# Reshaping a minibinder against a Tremellales SET domain protein

The starting design was an 87-residue helical minibinder, modelled against a SET domain-containing protein from Tremellales. All structures and binding effects here were computed, not measured.

Target sequence: MTRALAHDSNPPPNWPEGIIYLTKCRLSPTFPTSLIPLISSNGRFLPRSIIHPSSVLIKRIDKVDHPAKGQNGLFAKGKIKPGILIIPYFGIIHATFTLDQSGSQSQSQSQSLSNSGKEGRDRNRVPYQDKDEHEDSDYDLSLLRISASEITNPFPGYHISIGIDAAHMGNAARFVNDYRGINDSGGPNAEFRLGKGENGELQMEIWSLPLKLNKKNRGNQVTAAAAATGISKGDEILVSYGKGWWGARNQGT

Starting binder: SEEALARRLRRRVLRQAEEADEAIEAGDRGRRRIPGVSEEEVNVLYRYLYPRNKKAAALLYFFFENGFSEDNRREIQQFIRLLRRLG

In silico complex, binder last:
């Protein structure tokens, strides 16, 4: 019997082989339960399934000067109005711990760590990690960062990075590309936003850009609605990965 | 060529990231910028990185805007590994 992928549902058209299709995020098996309240206001991670939206499709990029030519992109299947949720970004949610080196490390803390023969799965103990399997992922988005000194940090002395990695499992959102280097793009037409799913879980989301209200103060003849903002049928959905991607997760500033 | 410039920029930026990581290891808490790299040069390197690894490209812009410091050391170490592998 050939291997069977544990898809949450039938994948959408053009879904690649070897990647598990998800209708909701999954927690890493090693995700500390003490971090769950930070990513779900209910204190439980029970996301509802969201099927593939009819507004988007996965399509191979054949545009000559596109930096991702020959790879898949995310495209509008029909017109997408400005300022709306397009698709949440699904993947496996994971936590990475980095020891804070700003203070002297006490010798007593180092000998309290479990060696290889003991279970290190206590609620507030840092889980053992052989290797951060997400550190080189092309599809790992930052969801939440917690400073080592933050009072709500259940692992004092450690910086915590919580990410969503779509390298091996996810949904169509993983195919969204950055706008840079694409001729005639004119800039992004969408953006990442941090939102909440129906059951209170933190959720990274792709939204169409809102109407630009600044133009209404030039005079009463310019309206944002007349600009036909949004994303036209057949257009690639494009975001800004760089500064906006990381800035959105650094405590909102 | 643009690719040749990108490869030189990659080596230069990698060296600066490595120096920043070494300084942090030695206890220097100062913020280190990517000196001598214009926004146009960042864009050249970005176009080289993006098809090879989107996270490396995103980190390039993050560090161009924010510099290297202890509070982003995990990302500095990721960036170093990614730039070495894409070499």
């Amino acid at each position: 019997m050939t291997r069977a992928l544990a898809h949450d549902s039938n994948p959408p058209p053009n879904w690649p082989e070897g990647i598990i299709y998800l209708t909701k995020c999954r927690l890493s098996p090693t995700f500390p339960t003490s971090l769950i309240p930070l990513i779900s206001s209910n204190g439980r991670f029970l996301p509802r399934s969201i099927i593939h939206p009819s507004s988007v499709l996965i399509k191979r990029i054949d545009k000559v000067d596109h930096p991702a030519k020959g790879q898949n992109g995310l495209f509008a299947k029909g017109k997408i109005k400005p300022g709306i949720l397009i698709i949440p970004y699904f993947g496996i949610i994971h936590a990475t711990f980095t020891l804070d080196q700003s203070g002297s490390q006490s010798q007593s803390q180092s000998q309290s760590l479990s060696n290889s023969g003991k279970e290190g799965r206590d609620r507030n103990r840092v889980p053992y990690q052989d290797k951060d399997e997400h550190e080189d992922s092309d599809y790992d988005l930052s969801l939440l960062r917690i400073s080592a000194s933050e009072i709500t940090n259940p692992f004092p002395g450690y910086h915590i990075s919580i990410g969503i990695d779509a390298a091996h499992m996810g949904n169509a959102a993983r195919f969204v590309n950055d706008y840079r280097g694409i001729n005639d793009s004119g800039g992004p037409n969408a953006e990442f936003r941090l939102g909440k799913g129906e059951n209170g879980e933190l959720q990274m989301e792709i939204w169409s850009l809102p109407l630009k209200l600044n133009k209404k103060n030039r005079g009463n003849q310019v309206t944002a609605a007349a600009a036909a903002t949004g994303i036209s049928k057949g257009d690639e959905i494009l975001v800004s990965y760089g500064k906006g991607w990381w800035g959105a997760r650094n405590q909102g500033t | 060529s643009e690719e040749a410039l990108a490869r030189r920029l990659r080596r230069r930026v990698l060296r600066q990231a490595e120096e920043a990581d070494e300084a942090i290891e030695a206890g220097d808490r100062g913020r280190r910028r990517i000196p001598g790299v214009s926004e146009e040069e960042v864009n050249v390197l970005y176009r080289y990185l993006y098809p090879r690894n989107k996270k490396a490209a995103a980190l390039l812009y993050f560090f161009f805007e924010n510099g290297f410091s202890e509070d982003n050391r995990r990302e500095i170490q990721q960036f170093i590994r990614l730039l070495r592998r894409l070499g």

Binder helix 2 laid Tyr46 and Tyr50 against the target loop around Asp178. Helix 3 met the target's Asp138, Tyr241 and Trp246, while Arg81 and Arg85 on helix 4 formed salt bridges with the acidic loop at Asp136.

## Contacts along the binder's helices

The first candidate, E25Y + Y50N + A58I + E65R, was predicted to bind more weakly than the starting design. It could not be placed reliably on the target. Binder Tyr50 had touched the target's Pro67 and Tyr241 and hydrogen-bonded to Asn177 and Asp178. A short asparagine may not span that site, although the other changes could have contributed.

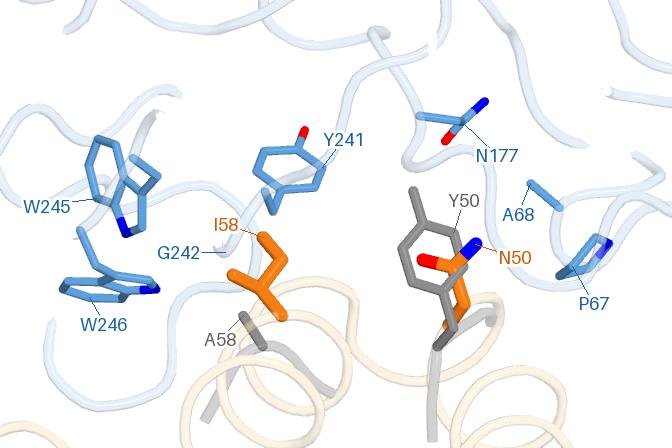
Y50N and A58I near target Pro67, Asn177 and Tyr241, with old side chains gray, new ones orange and target residues blue. These views use one predicted model apiece and draw its polar contacts as dashes; the discussion ignores those that don't recur across predictions.

With K54P + R85Y, predicted binding went down sharply. No dependable pose emerged. Binder Lys54 had hydrogen-bonded through its backbone to target Asp138, and proline both lacks a backbone NH and can strain a helix. Tyrosine also could not reproduce Arg85's salt bridge with target Asp136.

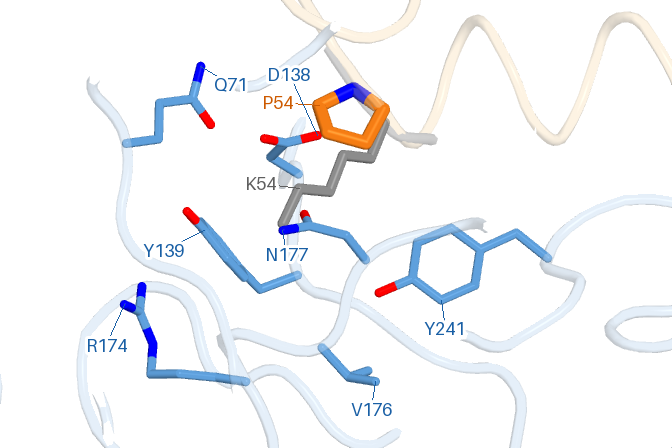
K54P, overlaid on the earlier pose, near target Asp138, Asn177 and Tyr241.

Carrying P51A + E65Y, the binder was expected to attach less firmly. Its placement became uncertain, although binder Pro51 had only grazed target Pro67 and Gln71, and Glu65 had no stable partner. Those contacts did not explain the loss.

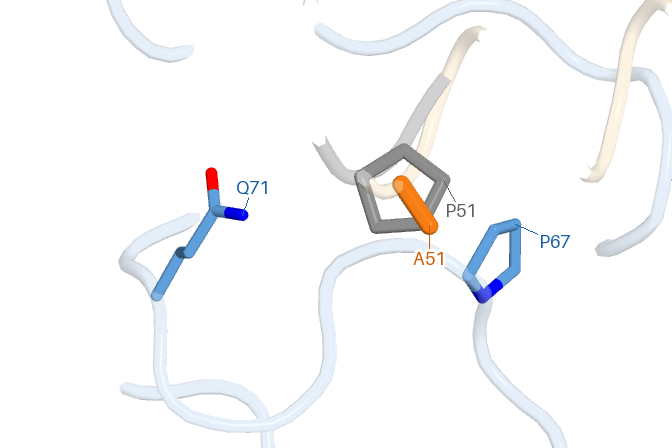
P51A beside target Pro67 and Gln71.

Once V42F was made, the modelled interaction was undermined. Val42, on binder helix 2, had made no lasting target contact, and the bulkier variant had no reliable pose, so the cause remained unclear.

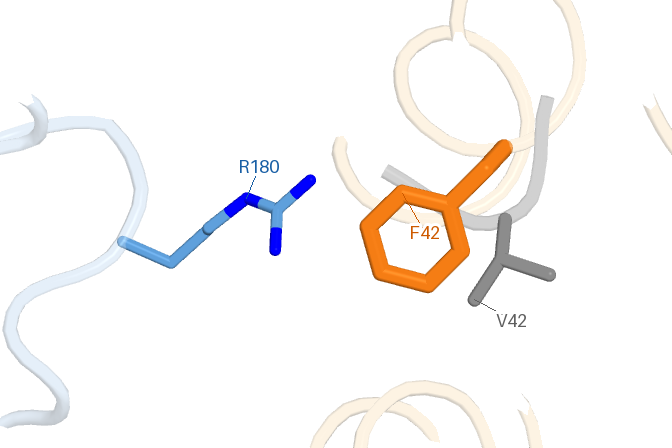
V42F near target Arg180.

The A58E + R74K + E75Q + R81M candidate had much weaker predicted binding than the starting design. No pose could be trusted. Binder Arg74, Glu75 and Arg81 had formed salt bridges with target Asp132, Arg145 and the Glu135–Asp136 pair, respectively. Neutralizing positions 75 and 81 may have hurt, as may putting a charge where Ala58 had met aromatic rings.

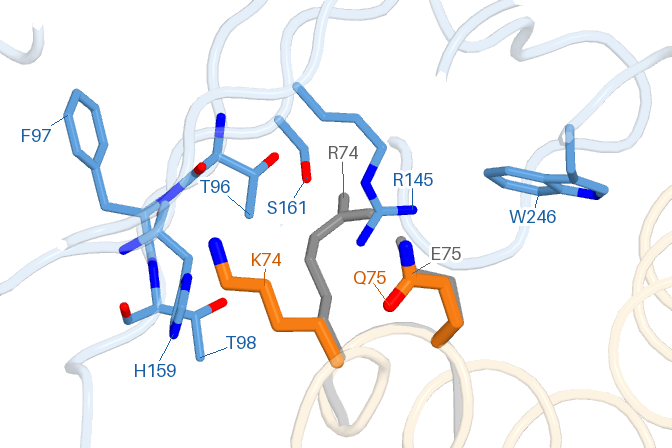
R74K and E75Q, overlaid on the earlier pose, near target Thr96, Arg145 and Trp246.

## Around the target's Tyr241, Trp246 and Arg180

With A58I + F62R, predicted binding went up. On binder helix 3, Ala58 had touched target Tyr241 and Trp245, whereas the larger isoleucine reached Asp178, Tyr241 and Trp246. Arg62 gave up phenylalanine's contact with Trp246 and only brushed Gly242 and Gly244. The pose shifted, and binder Lys54 lost its hydrogen bond to target Asn177.

Better hydrophobic filling at position 58 was a plausible explanation, but neither change was tested alone. This became the best design so far.

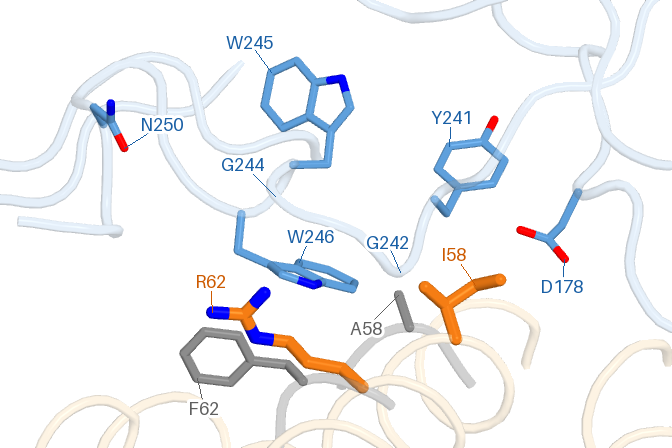
A58I and F62R near target Asp178, Tyr241 and Trp246.

Carrying E75K, the binder was expected to hold less firmly than the best design so far. In the shifted pose, Glu75 on helix 4 had no persistent partner. Lysine reached target Trp246, but binder Arg81 lost its packing against target Glu135. A positive charge near target Arg145 may also have been unfavorable.

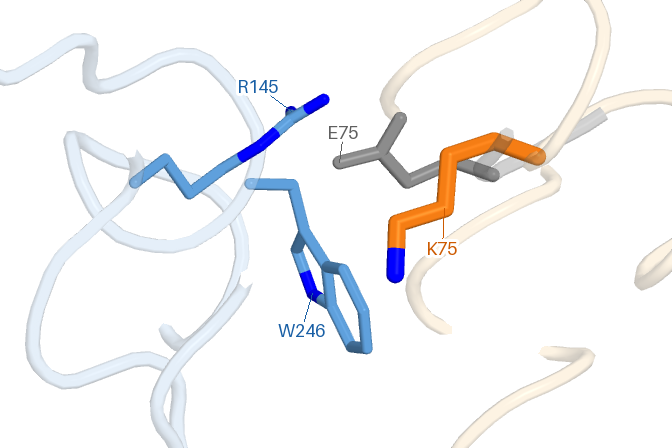
E75K beside target Arg145 and Trp246.

Once Y61K was made, the predicted interaction was greatly strengthened. Both tyrosine and lysine lay against target Arg180, so that contact alone did not explain the gain. Elsewhere, binder Tyr46 exchanged its hydrogen bond to target Asp178 for one to the Arg180 backbone and reached Pro67. Binder Asn53 bonded to the target's Asp136 backbone.

A slimmer side chain on helix 3 may have let its neighbors settle differently. Y61K was carried forward.

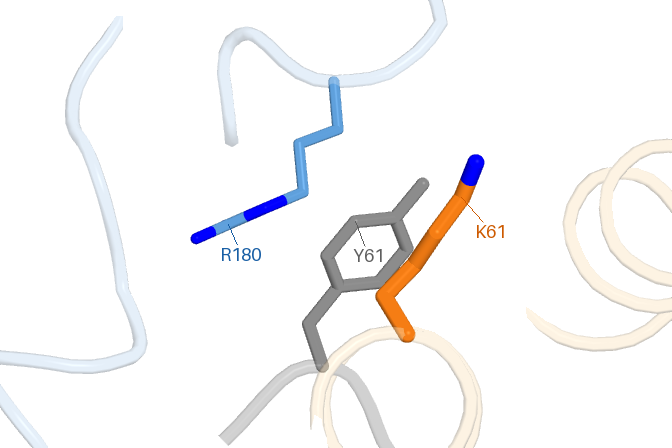
Y61K beside target Arg180.

## Helix 2 and its neighbors

The Y46K + E75V candidate had far weaker computed binding than the best design so far. It lacked a reliable pose. Binder Tyr46 had rested against target Pro67 and Arg180, whereas Glu75 had no stable contact. Replacing a broad ring with a flexible positive chain beside an arginine was a plausible cost.

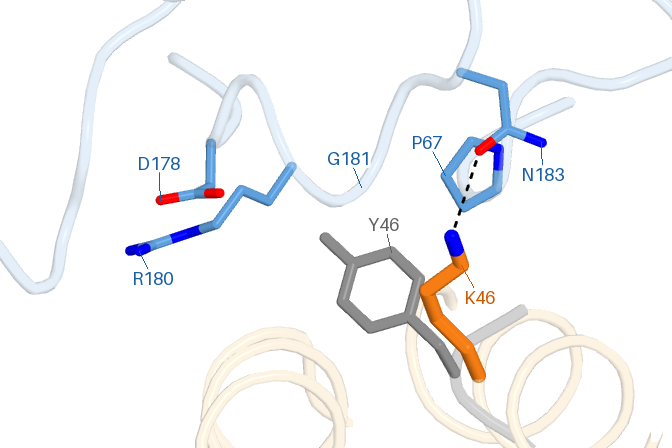
Y46K near target Pro67, Asp178 and Arg180.

With Y50F + K61E + R62I + E75Q, predicted binding fell steeply. Binder Phe50 still touched target Pro67 and Ala68 but, lacking a hydroxyl, lost tyrosine's hydrogen bonds to Asn177 and Asp178. The pose moved, and binder Tyr46 lost its bond to the target's Arg180 backbone.

Several new contacts looked attractive: binder Glu61 formed a salt bridge with target Arg180, Ile62 met Trp245 and Trp246, and Gln75 bonded to Arg145. They evidently did not compensate, and Glu61 also sat near the like charge of target Asp178.

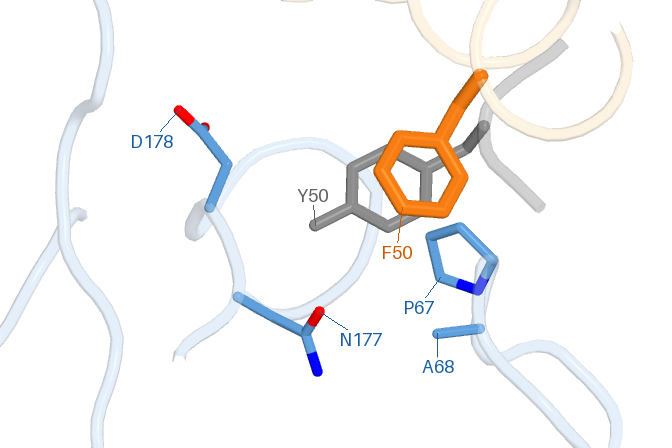
Y50F near target Pro67, Ala68, Asn177 and Asp178.

Carrying Y46H + R62H, the binder was predicted to attach less firmly. The smaller ring of His46 kept contact with target Pro67 but lost Arg180, including the backbone hydrogen bond. Binder His62 found no lasting partner, where arginine had touched target Gly242. Shorter reach at either position could have contributed.

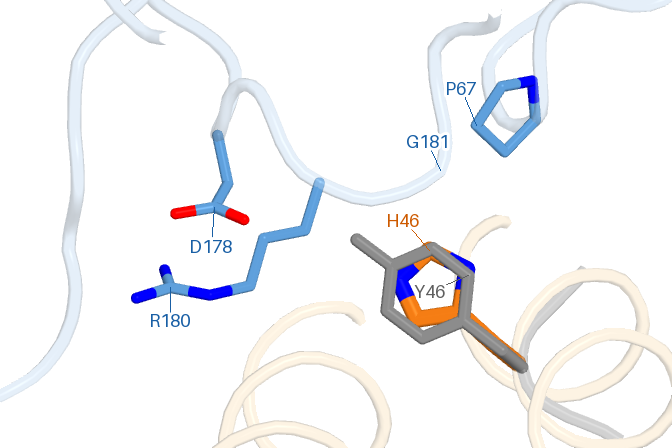
Y46H near target Pro67, Asp178 and Arg180.

Once Y46D + Y50F was introduced, the modelled interaction was severely undermined. The binder could not be positioned with confidence. The pair removed the ring at position 46 and the hydroxyl at position 50, probably weakening helix 2's hold on the target's Asn177–Arg180 stretch. Aspartate may also have been repelled by target Asp178.

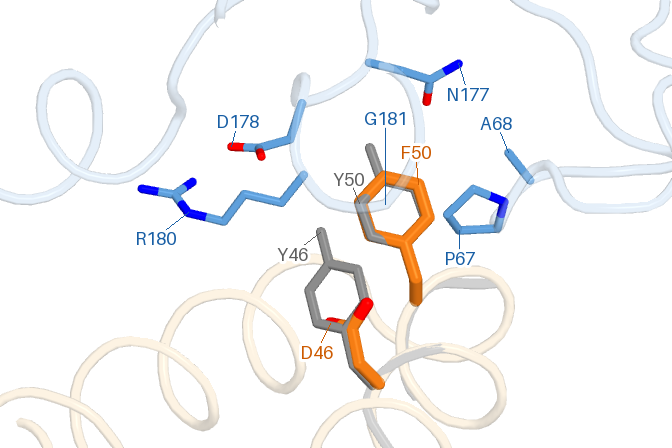
Y46D and Y50F, overlaid on the earlier pose, near target Pro67, Asn177, Asp178 and Arg180.

## The target's acidic loop and nearby surfaces

The R47V + K61R + E75D + R85K candidate had much weaker predicted binding than the best design so far. Binder Asp75 gained a salt bridge with target Arg145, Lys85 kept the one with Asp136, and Val47 grazed Pro67 as arginine had. However, binder Arg61 brought its charge close to target Arg180, and binder Asn53 lost hold of the acidic loop. Either might have outweighed the new bridge.

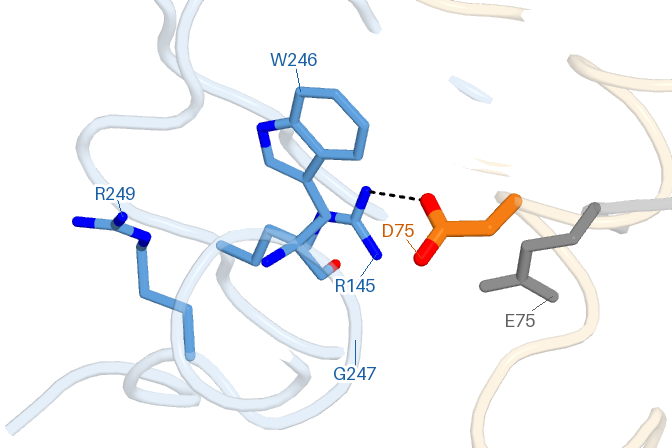
E75D near target Arg145 and Trp246.

With V42F + Y46W + N53S + K55R, predicted binding rose. Binder Trp46 lay against target Asp178 and Arg180, keeping the hydrogen bond to the Arg180 backbone. Lys55 had bonded to the backbone of target Ser137; arginine, with more hydrogen-bond donors, also reached the Asp140 backbone, while its own backbone bonded to Asp138.

Binder Ser53 lost asparagine's bond to target Asp136, and Phe42, unfavorable alone earlier, made no stable contact. Trp46 and Arg55 were thus plausible contributors, though neither was isolated. All four changes were carried forward.

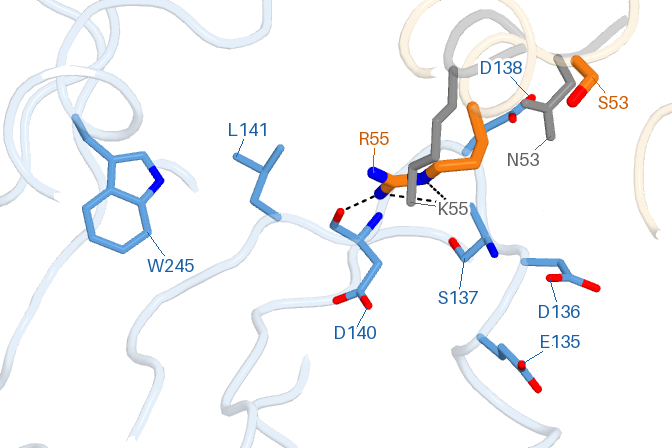
K55R and N53S beside the target loop containing Asp136, Ser137, Asp138 and Asp140.

Carrying L82F, the binder was expected to attach less firmly than this new best design so far. Leucine and phenylalanine both rested against target Asp136 from helix 4. A larger nonpolar ring may offer little beside a carboxylate, but the contacts gave no clear reason for the decline.

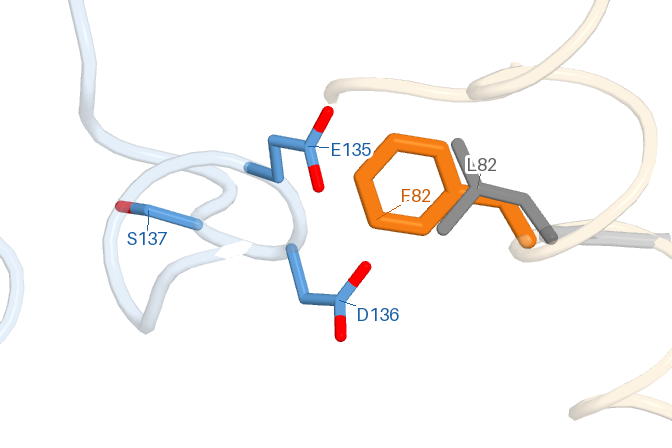
L82F beside target Glu135, Asp136 and Ser137.

Once K61I + R62S was made, the computed interaction was greatly weakened. Binder Ile61 still touched target Arg180, while Ser62 had no lasting partner. Lys61 and Arg62 had sat near like charges, target Arg180 and Arg145, so removing their charges might have seemed helpful. The contacts left the loss unexplained.

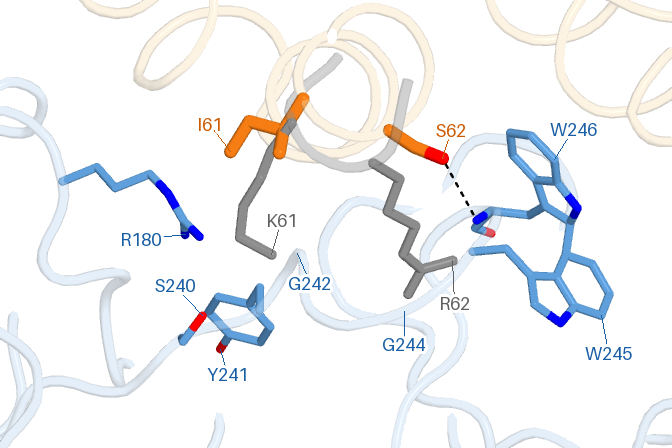
K61I and R62S near target Arg180, Tyr241 and Trp246.

The R47L + R55D + I58V + R74H candidate had far weaker predicted binding than the best design so far. No reliable pose was found. Aspartate at binder position 55 could not donate arginine's side-chain hydrogen bonds and would probably be repelled by the acidic loop. The smaller Val58 and His74 may also have loosened contacts with target Tyr241 and Thr98, respectively.

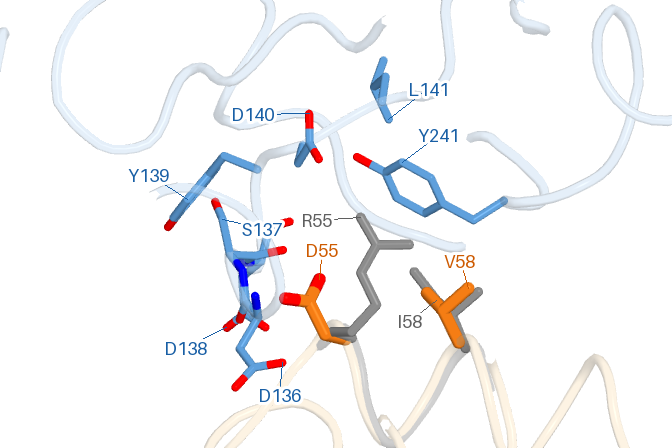
R55D and I58V, overlaid on the earlier pose, near target Asp138, Asp140 and Tyr241.

## The whole interface

The best design overall carried V42F + Y46W + N53S + K55R + A58I + Y61K + F62R. It was predicted to bind far more strongly than the starting design, with a confidently modelled interface.

Final binder: SEEALARRLRRRVLRQAEEADEAIEAGDRGRRRIPGVSEEEFNVLWRYLYPRSKRAAILLKRFFENGFSEDNRREIQQFIRLLRRLG

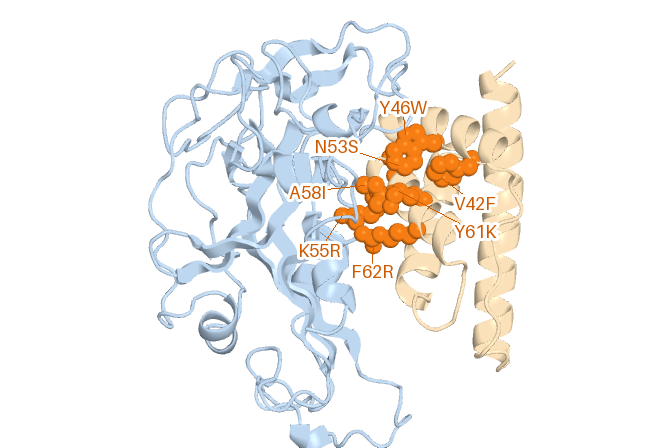
The final complex, with the target pale blue, the binder pale orange and side chains that differ from the start as orange spheres.

The predictions favored large aromatics on binder helix 2: tryptophan or tyrosine at position 46 against target Arg180, and tyrosine at 50, able to hydrogen-bond to Asn177 and Asp178. On helix 3, they favored hydrophobic Ile58 against target Tyr241, together with Arg62, and lysine at 61, the clearest single improvement.

The target's acidic loop, from Glu135 to Asp140, appeared to want positive, hydrogen-bond-donating partners, supplied by binder Lys54, Arg55, Arg81 and Arg85. Leucine was preferred to phenylalanine at binder position 82, and no candidate that replaced Glu75 improved.

The predictions argued against proline at binder position 54, an acid at 55, small or charged residues at 46, and losing the Tyr50 hydroxyl, although all were tested alongside other changes. Candidates that gained a salt bridge while losing existing hydrogen bonds also fared poorly, so the predictions favored preserving the grip on both target loops over adding charge pairs.